# Antibody mutations against a GSKIP domain-containing protein

The target, a GSKIP domain-containing protein: MSEEKVLDAENWRNEARSVINDVSNHVKTIEISASSANDDGHIYLNVTTLENANYCVELSAAGFRIVGVSHDANDLDDGERYETPYALLGKISASFRRSFADELMSKLKRAAE

The starting antibody Fv: VH: QVQLQESGPGLVKPSETLSLTCTVSGFSIDVFNGHWVRQAPGKGLEWLGVIVAGSRITYNTPFTSRLTISVDTSKNQFSLKLSSVTAADTAVYYCARMEENYFGHWGQGTLVTVSS VL: EIVLTQSPDFQSVTPKEKVTITCRASQSVGSNLHWYQQKPDQSPKLLIKHASTLQSGIPSRFSGSGSGTDFTLTINSLEAEDAATYYCQQGKSSPLTFGQGTKLEIK

Folding the sequences together gives this model.
């Protein structure tokens, strides 16, 4: 494994941890998948929405894509890619949209005080 | 409370198209995974396909050439069409909602008989 | 495709007996294995989710155990109303699959 491939894999894990930190309060669960499909160009996230729906989400340079309706699954063919985790989660979870909007409104009220 | 109800003709002639609609109440179909499952008389359960979050559709492999699943979000409905039916397609057809990979909500089922 | 094989296919049972039904998966499904009861002319009803979690409203005489490839549904004191067909279902990977079913009848 080249030095650049090792750095790319670590960089993707760090991006995934940042995504998890950003959205964890707006989903039931989100974790990095233990799937062997994780590599230096792709990392996978297991999500359970507030609607109790399970997804496996691929994160890569091409963005975010649903690749499974089960945790650790990568069995859906090509699907729409989203530039941000908020766009993907907002598409699949109405409760995410509400929870995220409520948090933003709360932060804006505190900043104005 | 989430409820699902299948509707459509109970009798279909061979070679024609079977068409069913699942009407969902108490929940928006654009954020759930809707499934079709069938059961031939005296037989087990057979998964047909899913519409993922109201948009992306996946079929069980044997049905990819004959099965169409579609959605109408304005009516909160998703539908099934199975073309070129034979007597082997006689079954009770269920729609169901998947949560955490189990089916917690089922319609009551509708028997479709394929007969001349 | 993950094949689920149930045992037995059929069992005639006496009320108050303990009944055990098994489900064996052709590959590991972790805990992503669910159990349903189906009475004649009714839709399937979820009993146990994620191998061992009892669904709300289901009597405590039902329990589930197992992980990986070997799973068990137990009815600890059979009642007449438990005469039905029981199915296991895996949700680990597409296509979703069901076991062939186990029919319980009352002697």
């Amino acid at each position: 494994m080249s030095e650049e491939k090792v750095l790319d894999a670590e960089n993707w894990r760090n991006e995934a941890r940042s995504v998890i930190n950003d959205v964890s309060n707006h989903v039931k669960t989100i974790e990095i998948s233990a799937s062997s499909a994780n590599d230096d160009g792709h990392i996978y996230l297991n999500v359970t929405t507030l609607e109790n729906a399970n997804y496996c989400v691929e994160l890569s340079a091409a963005g975010f894509r649903i690749v499974g309706v089960s945790h650790d699954a990568n069995d859906l063919d090509d699907g729409e890619r989203y530039e941000t985790p908020y766009a993907l989660l907002g598409k699949i979870s109405a409760s995410f949209r509400r929870s995220f909007a409520d948090e933003l409104m709360s932060k804006l009220k505190r900043a104005a005080e | 409370q989430v409820q699902l109800q299948e509707s459509g003709p109970g009798l279909v002639k061979p070679s024609e198209t079977l068409s069913l609609t699942c009407t969902v109440s108490g929940f928006s179909i654009d954020v759930f995974n809707g499934h079709w499952v069938r059961q031939a008389p005296g037989k087990g359960l057979e998964w047909l396909g899913v519409i993922v979050a109201g948009s992306r559709i996946t079929y069980n492999t044997p049905f990819t050439s004959r099965l169409t699943i579609s959605v109408d979000t304005s009516k909160n409905q998703f539908s099934l069409k199975l073309s070129s039916v034979t007597a082997a397609d006689t079954a009770v057809y269920y729609c169901a909602r998947m949560e955490e990979n189990y089916f917690g909500h089922w319609g009551q089922g509708t028997l479709v008989t394929v007969s001349s | 495709e993950i094949v689920l094989t149930q045992s037995p296919d059929f069992q005639s049972v006496t009320p108050k007996e303990k009944v055990t039904i098994t489900c064996r998966a052709s590959q590991s499904v972790g805990s992503n294995l669910h159990w349903y009861q189906q009475k004649p002319d009714q839709s399937p009803k979820l009993l146990i989710k994620h191998a061992s979690t009892l669904q709300s409203g289901i009597p405590s005489r039902f329990s589930g155990s197992g992980s990986g490839t070997d799973f068990t549904l137990t009815i600890n004191s059979l009642e007449a109303e438990d005469a039905a067909t029981y199915y296991c279902q895996q949700g680990k990977s597409s296509p979703l699959t069901f076991g062939q079913g186990t029919k319980l009848e009352i002697k």

The site spans target strand residues including N52 to Y55, loop residues from V69 to G79, and a mostly helical patch around I92. Antibody residues carry H: (heavy) or L: (light), while unprefixed residues belong to the target. Numbering runs sequentially along each chain.

All structures and outcomes here are computer predictions, with nothing measured in a lab. Each step mutates the working design, the best so far, and is compared with it.

## Step 1: H:R56K

Can lysine stand in for arginine in CDR-H2?

Result: Predicted binding is reduced, so H:R56 stays. Arginine hydrogen-bonds to the backbone of I66, D77 and D78 and lies against L76, D78 and G79. Lysine only grazes D78. Both are positive, so arginine's broad, hydrogen-bonding guanidinium group probably matters more than charge alone.

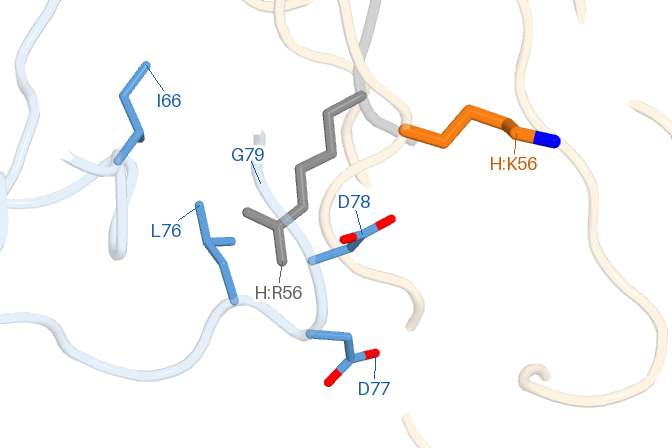
H:R56K near target I66, L76, D77, D78 and G79, with the old side chain gray, the new one orange and target residues blue. Only one of the repeated predictions is pictured each time, with dashes for its possible hydrogen bonds; the text goes by what most predictions agree on, which may be fewer bonds.

## Step 2: H:N33Q

What does a longer amide do in CDR-H1?

Result: Predicted binding is improved, and H:Q33 is carried forward. Asparagine touches and hydrogen-bonds to Y55. Glutamine instead bonds to the N54 backbone and rests against A53, Y55 and V69, suggesting that its extra methylene provides useful reach.

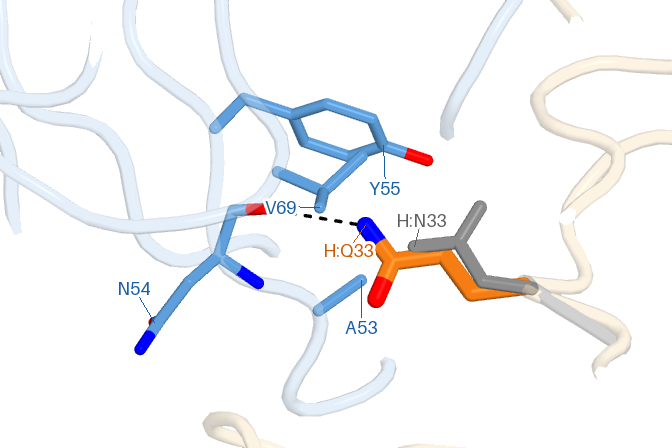
H:N33Q with target A53, N54, Y55 and V69.

## Step 3: H:R97F and L:K92L

What if positive residues in both CDR3 loops become hydrophobic?

Result: Predicted binding is greatly reduced, and neither mutation is kept. H:R97 hydrogen-bonds to the E51 backbone, while L:K92 forms a salt bridge with D72 and a backbone hydrogen bond to S70. The variant cannot be placed reliably on the target. Lost polar contacts may contribute, but neither mutation is tested alone.

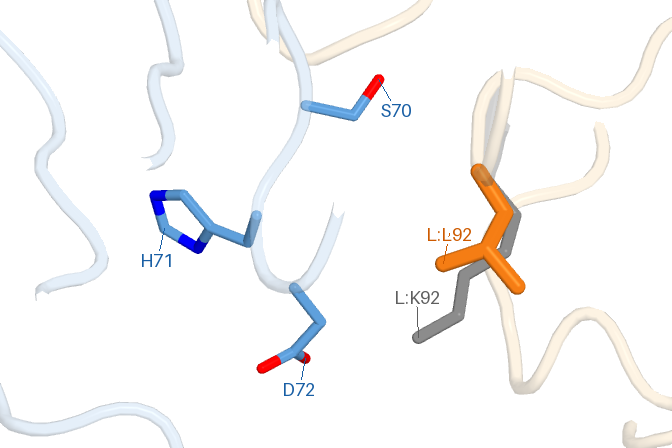
L:K92L beside target S70, H71 and D72.

## Step 4: H:E99Y and H:E100L

How does CDR-H3 fare without its glutamates?

Result: The pair sharply reduces predicted binding and is dropped. H:E99 touches N52. H:E100 forms a salt bridge with K28, contacts T48, N52 and N54, and shares a backbone hydrogen bond with N52. Leucine cannot pair with K28, a possible cause, though the variant's position is too uncertain to assign contacts.

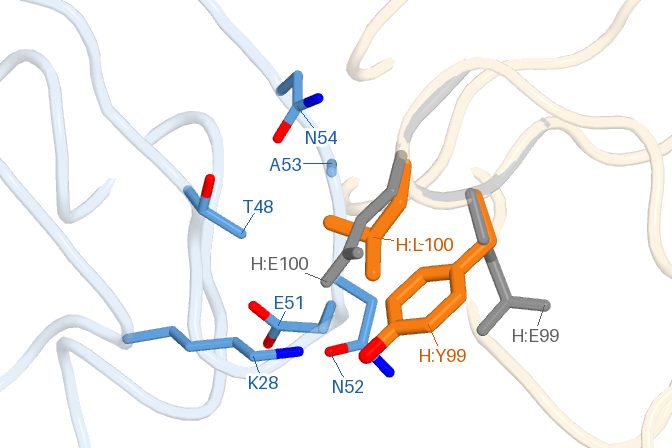
H:E99Y and H:E100L overlaid on the earlier design's pose, near target K28, T48, N52 and N54.

## Step 5: L:G91S

What follows from giving this CDR-L3 glycine a small side chain?

Result: Predicted binding is strongly reduced, so glycine remains. Both residues hydrogen-bond to S70 through their backbone, and elsewhere H:E100 loses its packing against N54. These contacts hardly explain so large an effect. The loop may need glycine's small size or backbone freedom.

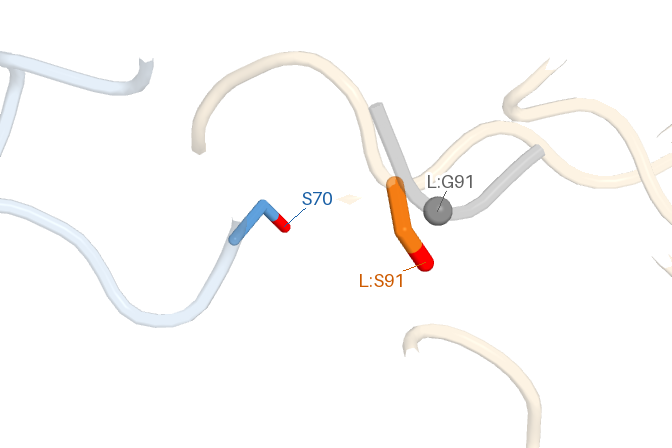
L:G91S next to target S70.

## Step 6: L:L96F

How does an aromatic ring compare with leucine in CDR-L3?

Result: The mutation improves predicted binding and joins the working design. Leucine makes no consistent target contact, whereas phenylalanine reaches V69. Covering this hydrophobic side chain with a ring appears to outweigh the loss of contact between H:M98 and V69.

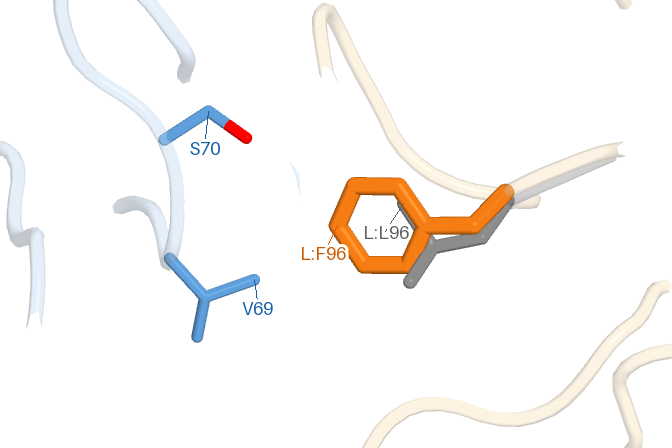
L:L96F with target V69 and S70.

## Step 7: H:E99D and H:N101D

What do aspartates do at these CDR-H3 positions?

Result: Predicted binding is essentially unchanged, and the pair is not adopted. H:D99 only brushes N52, where glutamate packs. H:D101 gives up asparagine's hydrogen bonds to N54, S70 and the V69 backbone. New contacts may compensate, including hydrogen bonds from H:Q33 to the V69 backbone and from the H:E100 backbone to N54.

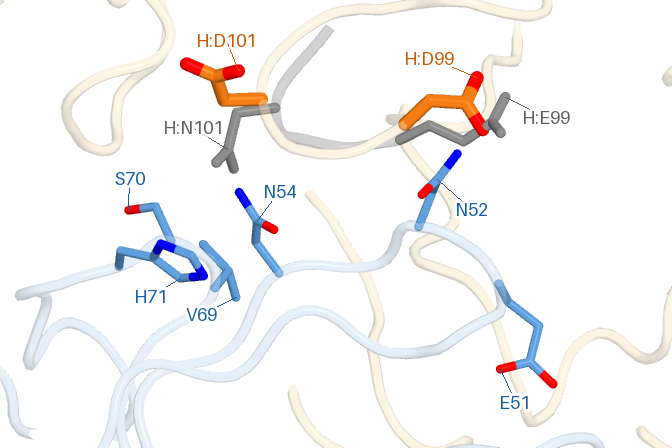
H:E99D and H:N101D near target N52, N54, V69 and S70.

## Step 8: H:T58K and L:S94M

What happens when longer side chains replace small hydroxyl-bearing ones?

Result: Predicted binding is improved, and both mutations are carried forward. In CDR-H2, H:K58 trades threonine's L76 contact for a salt bridge with D77. In CDR-L3, L:M94 loses serine's side-chain hydrogen bond to D75, keeps the backbone one, and settles against V69, D75 and L76. Elsewhere, H:A53 meets I92 and H:M98 regains V69. Charge pairing and nonpolar packing could both contribute.

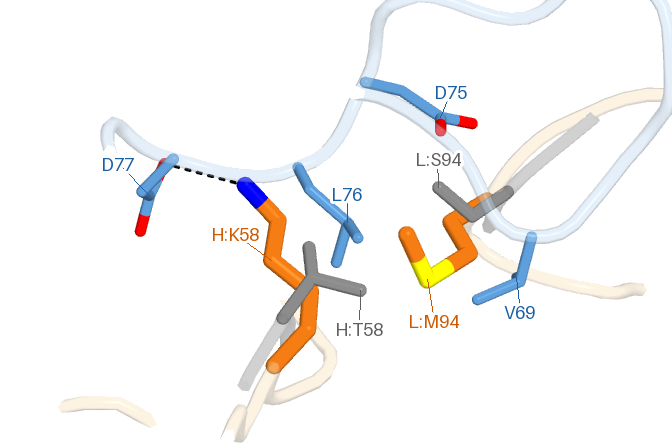
H:T58K and L:S94M with target V69, D75, L76 and D77.

## Step 9: H:A53P and L:M94S

What if proline enters CDR-H2 while serine returns to CDR-L3?

Result: Together they reduce predicted binding, so neither is kept. Proline touches I92 as alanine does. Serine restores the side-chain hydrogen bond to D75 but loses methionine's packing. The H:K58 salt bridge also disappears, as do the H:V52 and H:M98 contacts with V69. Thinner coverage of the target loop is a plausible cause, although proline's rigidity could also matter.

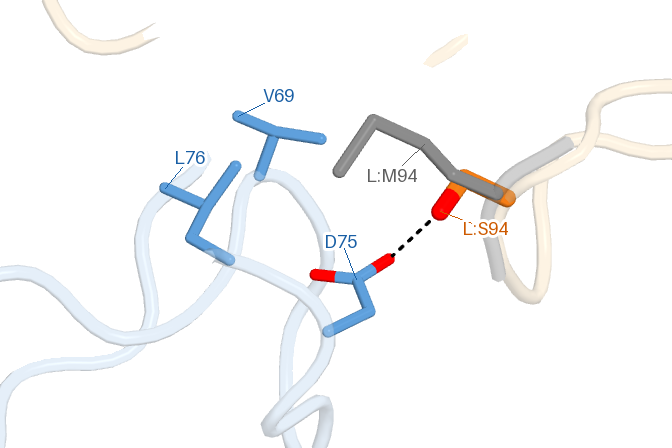
L:M94S beside target V69, D75 and L76.

## Step 10: H:E99Y

What does this CDR-H3 tyrosine do on its own?

Result: Predicted binding is about the same, and H:E99 stays. Glutamate rests against N52, while tyrosine only skims E51 and N52. This tolerance points to H:E100L as the likelier cause of the loss in step 4, though the working design has since changed.

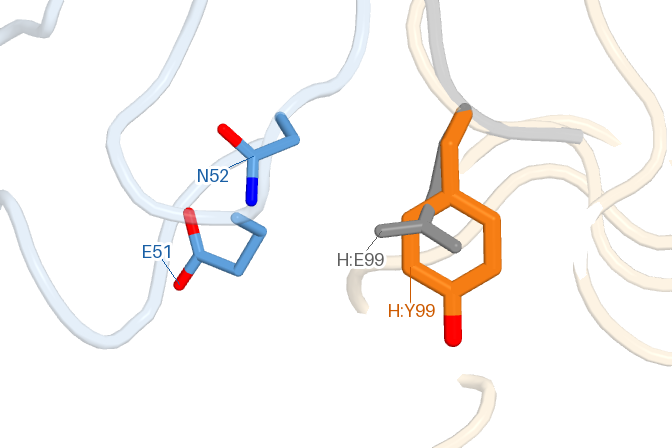
H:E99Y near target E51 and N52.

## Step 11: H:M98Q

Can a polar amide replace methionine in CDR-H3?

Result: With predicted binding effectively unchanged, methionine remains. Glutamine preserves the V69 contact and adds a hydrogen bond to its backbone. Losses nearby may offset this: H:E99 leaves N52, H:E100 leaves T48, and H:N101 no longer bonds to N54.

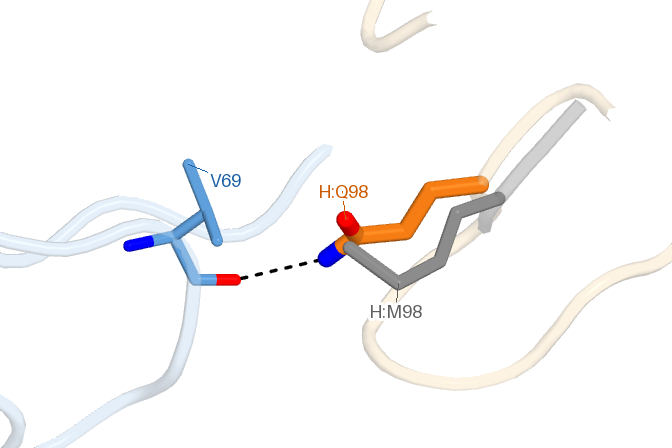
H:M98Q beside target V69.

## Step 12: H:V52Y

How does a large aromatic residue fare here in CDR-H2?

Result: Predicted binding stays roughly level, so valine is retained. Tyrosine keeps valine's contacts with Y55 and V69 and adds L76. However, H:R56 loses L76 and its bond to the I66 backbone, and H:A53 loses I92. The ring seems to redistribute contacts without a net benefit.

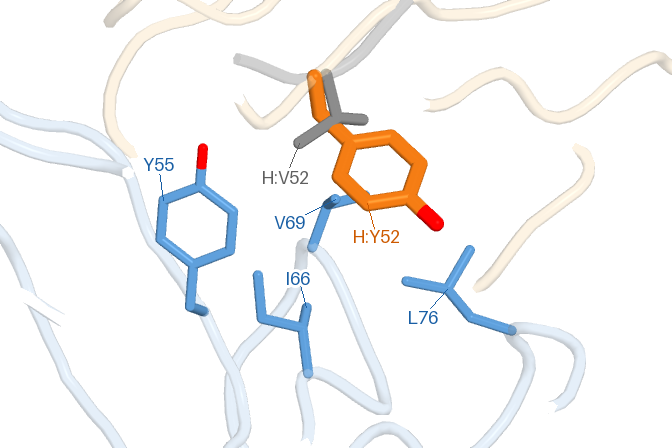
H:V52Y with target Y55, I66, V69 and L76.

## Step 13: H:K58H

What is the effect of histidine in place of this CDR-H2 lysine?

Result: Predicted binding is practically unchanged, and lysine stays. The salt bridge with D77 gives way to glancing contacts with D75, L76 and D77. That bridge therefore looks dispensable, which hints, without proving it, that L:S94M matters more in step 8.

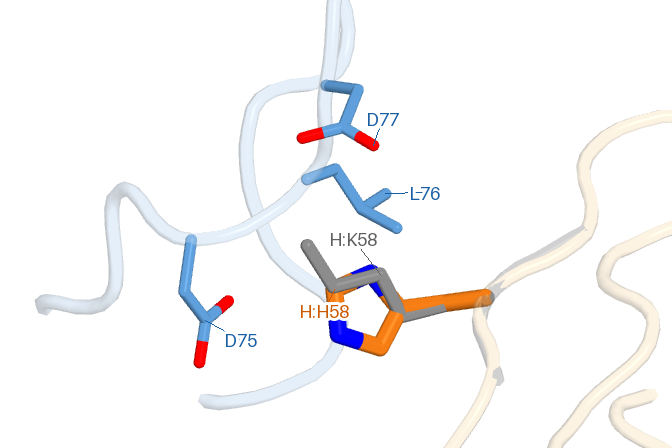
H:K58H near target D75, L76 and D77.

## Step 14: H:V52Y and H:A53V

What if neighboring CDR-H2 residues grow together?

Result: The pair leaves predicted binding about the same and is set aside. H:Y52 contacts V69 and L76 but gives up Y55, which H:V53 now touches along with I92. H:R56 loses L76 and its bonds to the I66 and D77 backbone, possibly canceling any gain from packing.

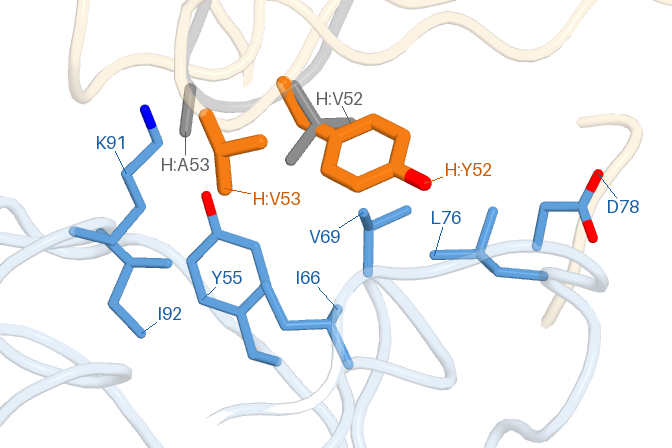
H:V52Y and H:A53V with target Y55, I66, V69, L76 and I92.

## Step 15: H:A53G

Does this CDR-H2 methyl group matter?

Result: Predicted binding is essentially unchanged, and alanine remains. Glycine loses the I92 contact and only brushes Y55 and K91, suggesting that the methyl group contributes little.

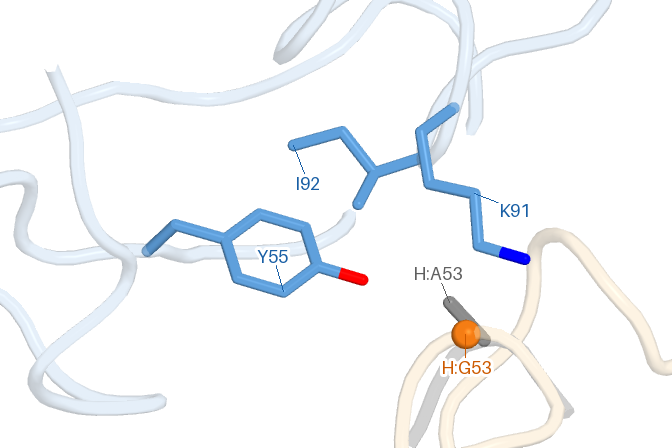
H:A53G near target Y55, K91 and I92.

## Step 16: H:V31F

What does a larger CDR-H1 side chain do at the helical patch?

Result: There is no clear change in predicted binding, so valine stays. Phenylalanine keeps valine's contacts with I92, S93 and A94 and extends to K91 and R97. These charged residues may offer a ring little useful burial.

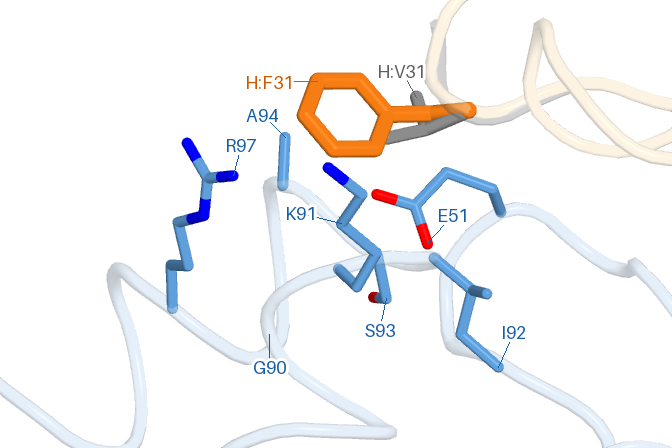
H:V31F with target K91, I92, S93, A94 and R97.

## Step 17: H:Q33Y and L:M94R

How do tyrosine and arginine fare at positions facing V69?

Result: Predicted binding is greatly reduced, and both are discarded. In the working design, H:Q33 bonds to the N54 backbone and touches V69, while L:M94 covers V69, D75 and L76. No dependable arrangement emerges for the variant. Added bulk or a charge beside hydrophobic residues could be responsible.

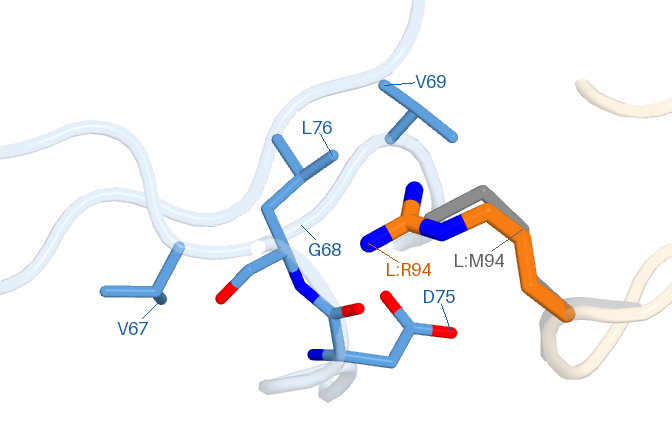
L:M94R overlaid on the earlier design's pose, near target V69, D75 and L76.

## Step 18: H:Q33Y

What does the CDR-H1 tyrosine do alone?

Result: It sharply reduces predicted binding, so glutamine stays. Tyrosine keeps the N54 backbone bond and V69 contact and adds A53 and Y55. However, H:M98 loses V69, H:E99 loses N52 and H:E100 loses T48. H:R56 also sits near the like-charged R65, while H:D30 gains a salt bridge with target R97. The ring may push CDR-H3 out of place. This mutation could account for step 17, leaving the effect of L:M94R unknown.

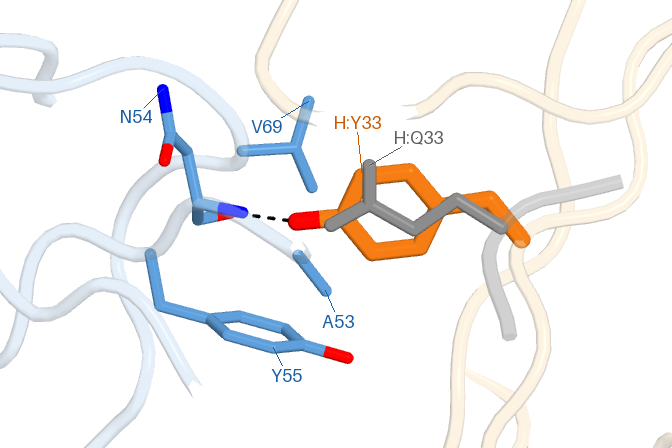
H:Q33Y with target A53, N54, Y55 and V69.

## The final design

The best design of the series carries H:N33Q, H:T58K, L:S94M and L:L96F. Its predicted binding is greatly improved over the start, and its interface is modeled with confidence.

Its sequence: VH: QVQLQESGPGLVKPSETLSLTCTVSGFSIDVFQGHWVRQAPGKGLEWLGVIVAGSRIKYNTPFTSRLTISVDTSKNQFSLKLSSVTAADTAVYYCARMEENYFGHWGQGTLVTVSS VL: EIVLTQSPDFQSVTPKEKVTITCRASQSVGSNLHWYQQKPDQSPKLLIKHASTLQSGIPSRFSGSGSGTDFTLTINSLEAEDAATYYCQQGKSMPFTFGQGTKLEIK

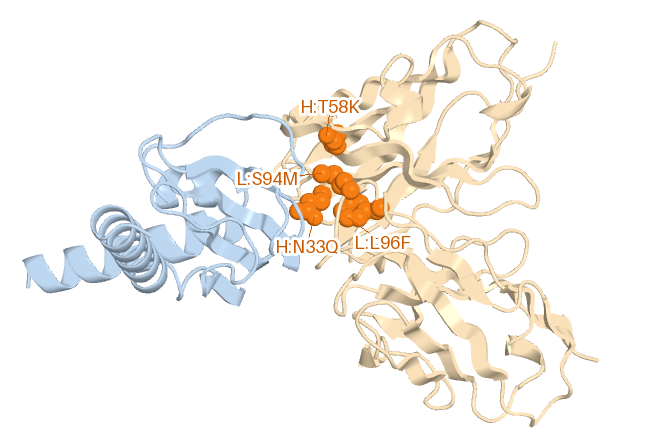
The final complex, with the target pale blue, the antibody pale orange and side chains that differ from the start as orange spheres.

## What this target wants from a binder

The predictions favor nonpolar packing around V69 and L76, supplied by L:F96 and probably L:M94, surrounded by well-placed polar groups. H:Q33 reaches the N54 backbone and outperforms both asparagine and tyrosine. H:R56 bonds to the target backbone where lysine does not. H:E100 probably needs its negative charge opposite K28, and L:G91 is best left as glycine.

The tested changes at H:V31, H:V52, H:K58, H:M98 and H:E99 are tolerated, as is glycine at H:A53, but extra contacts there bring no clear predicted gain. The predictions argue against a bulky ring at H:Q33, serine at L:G91, and making H:R97 and L:K92 hydrophobic together. They favor added packing that leaves the polar contacts of CDR-H2 and CDR-H3 in place.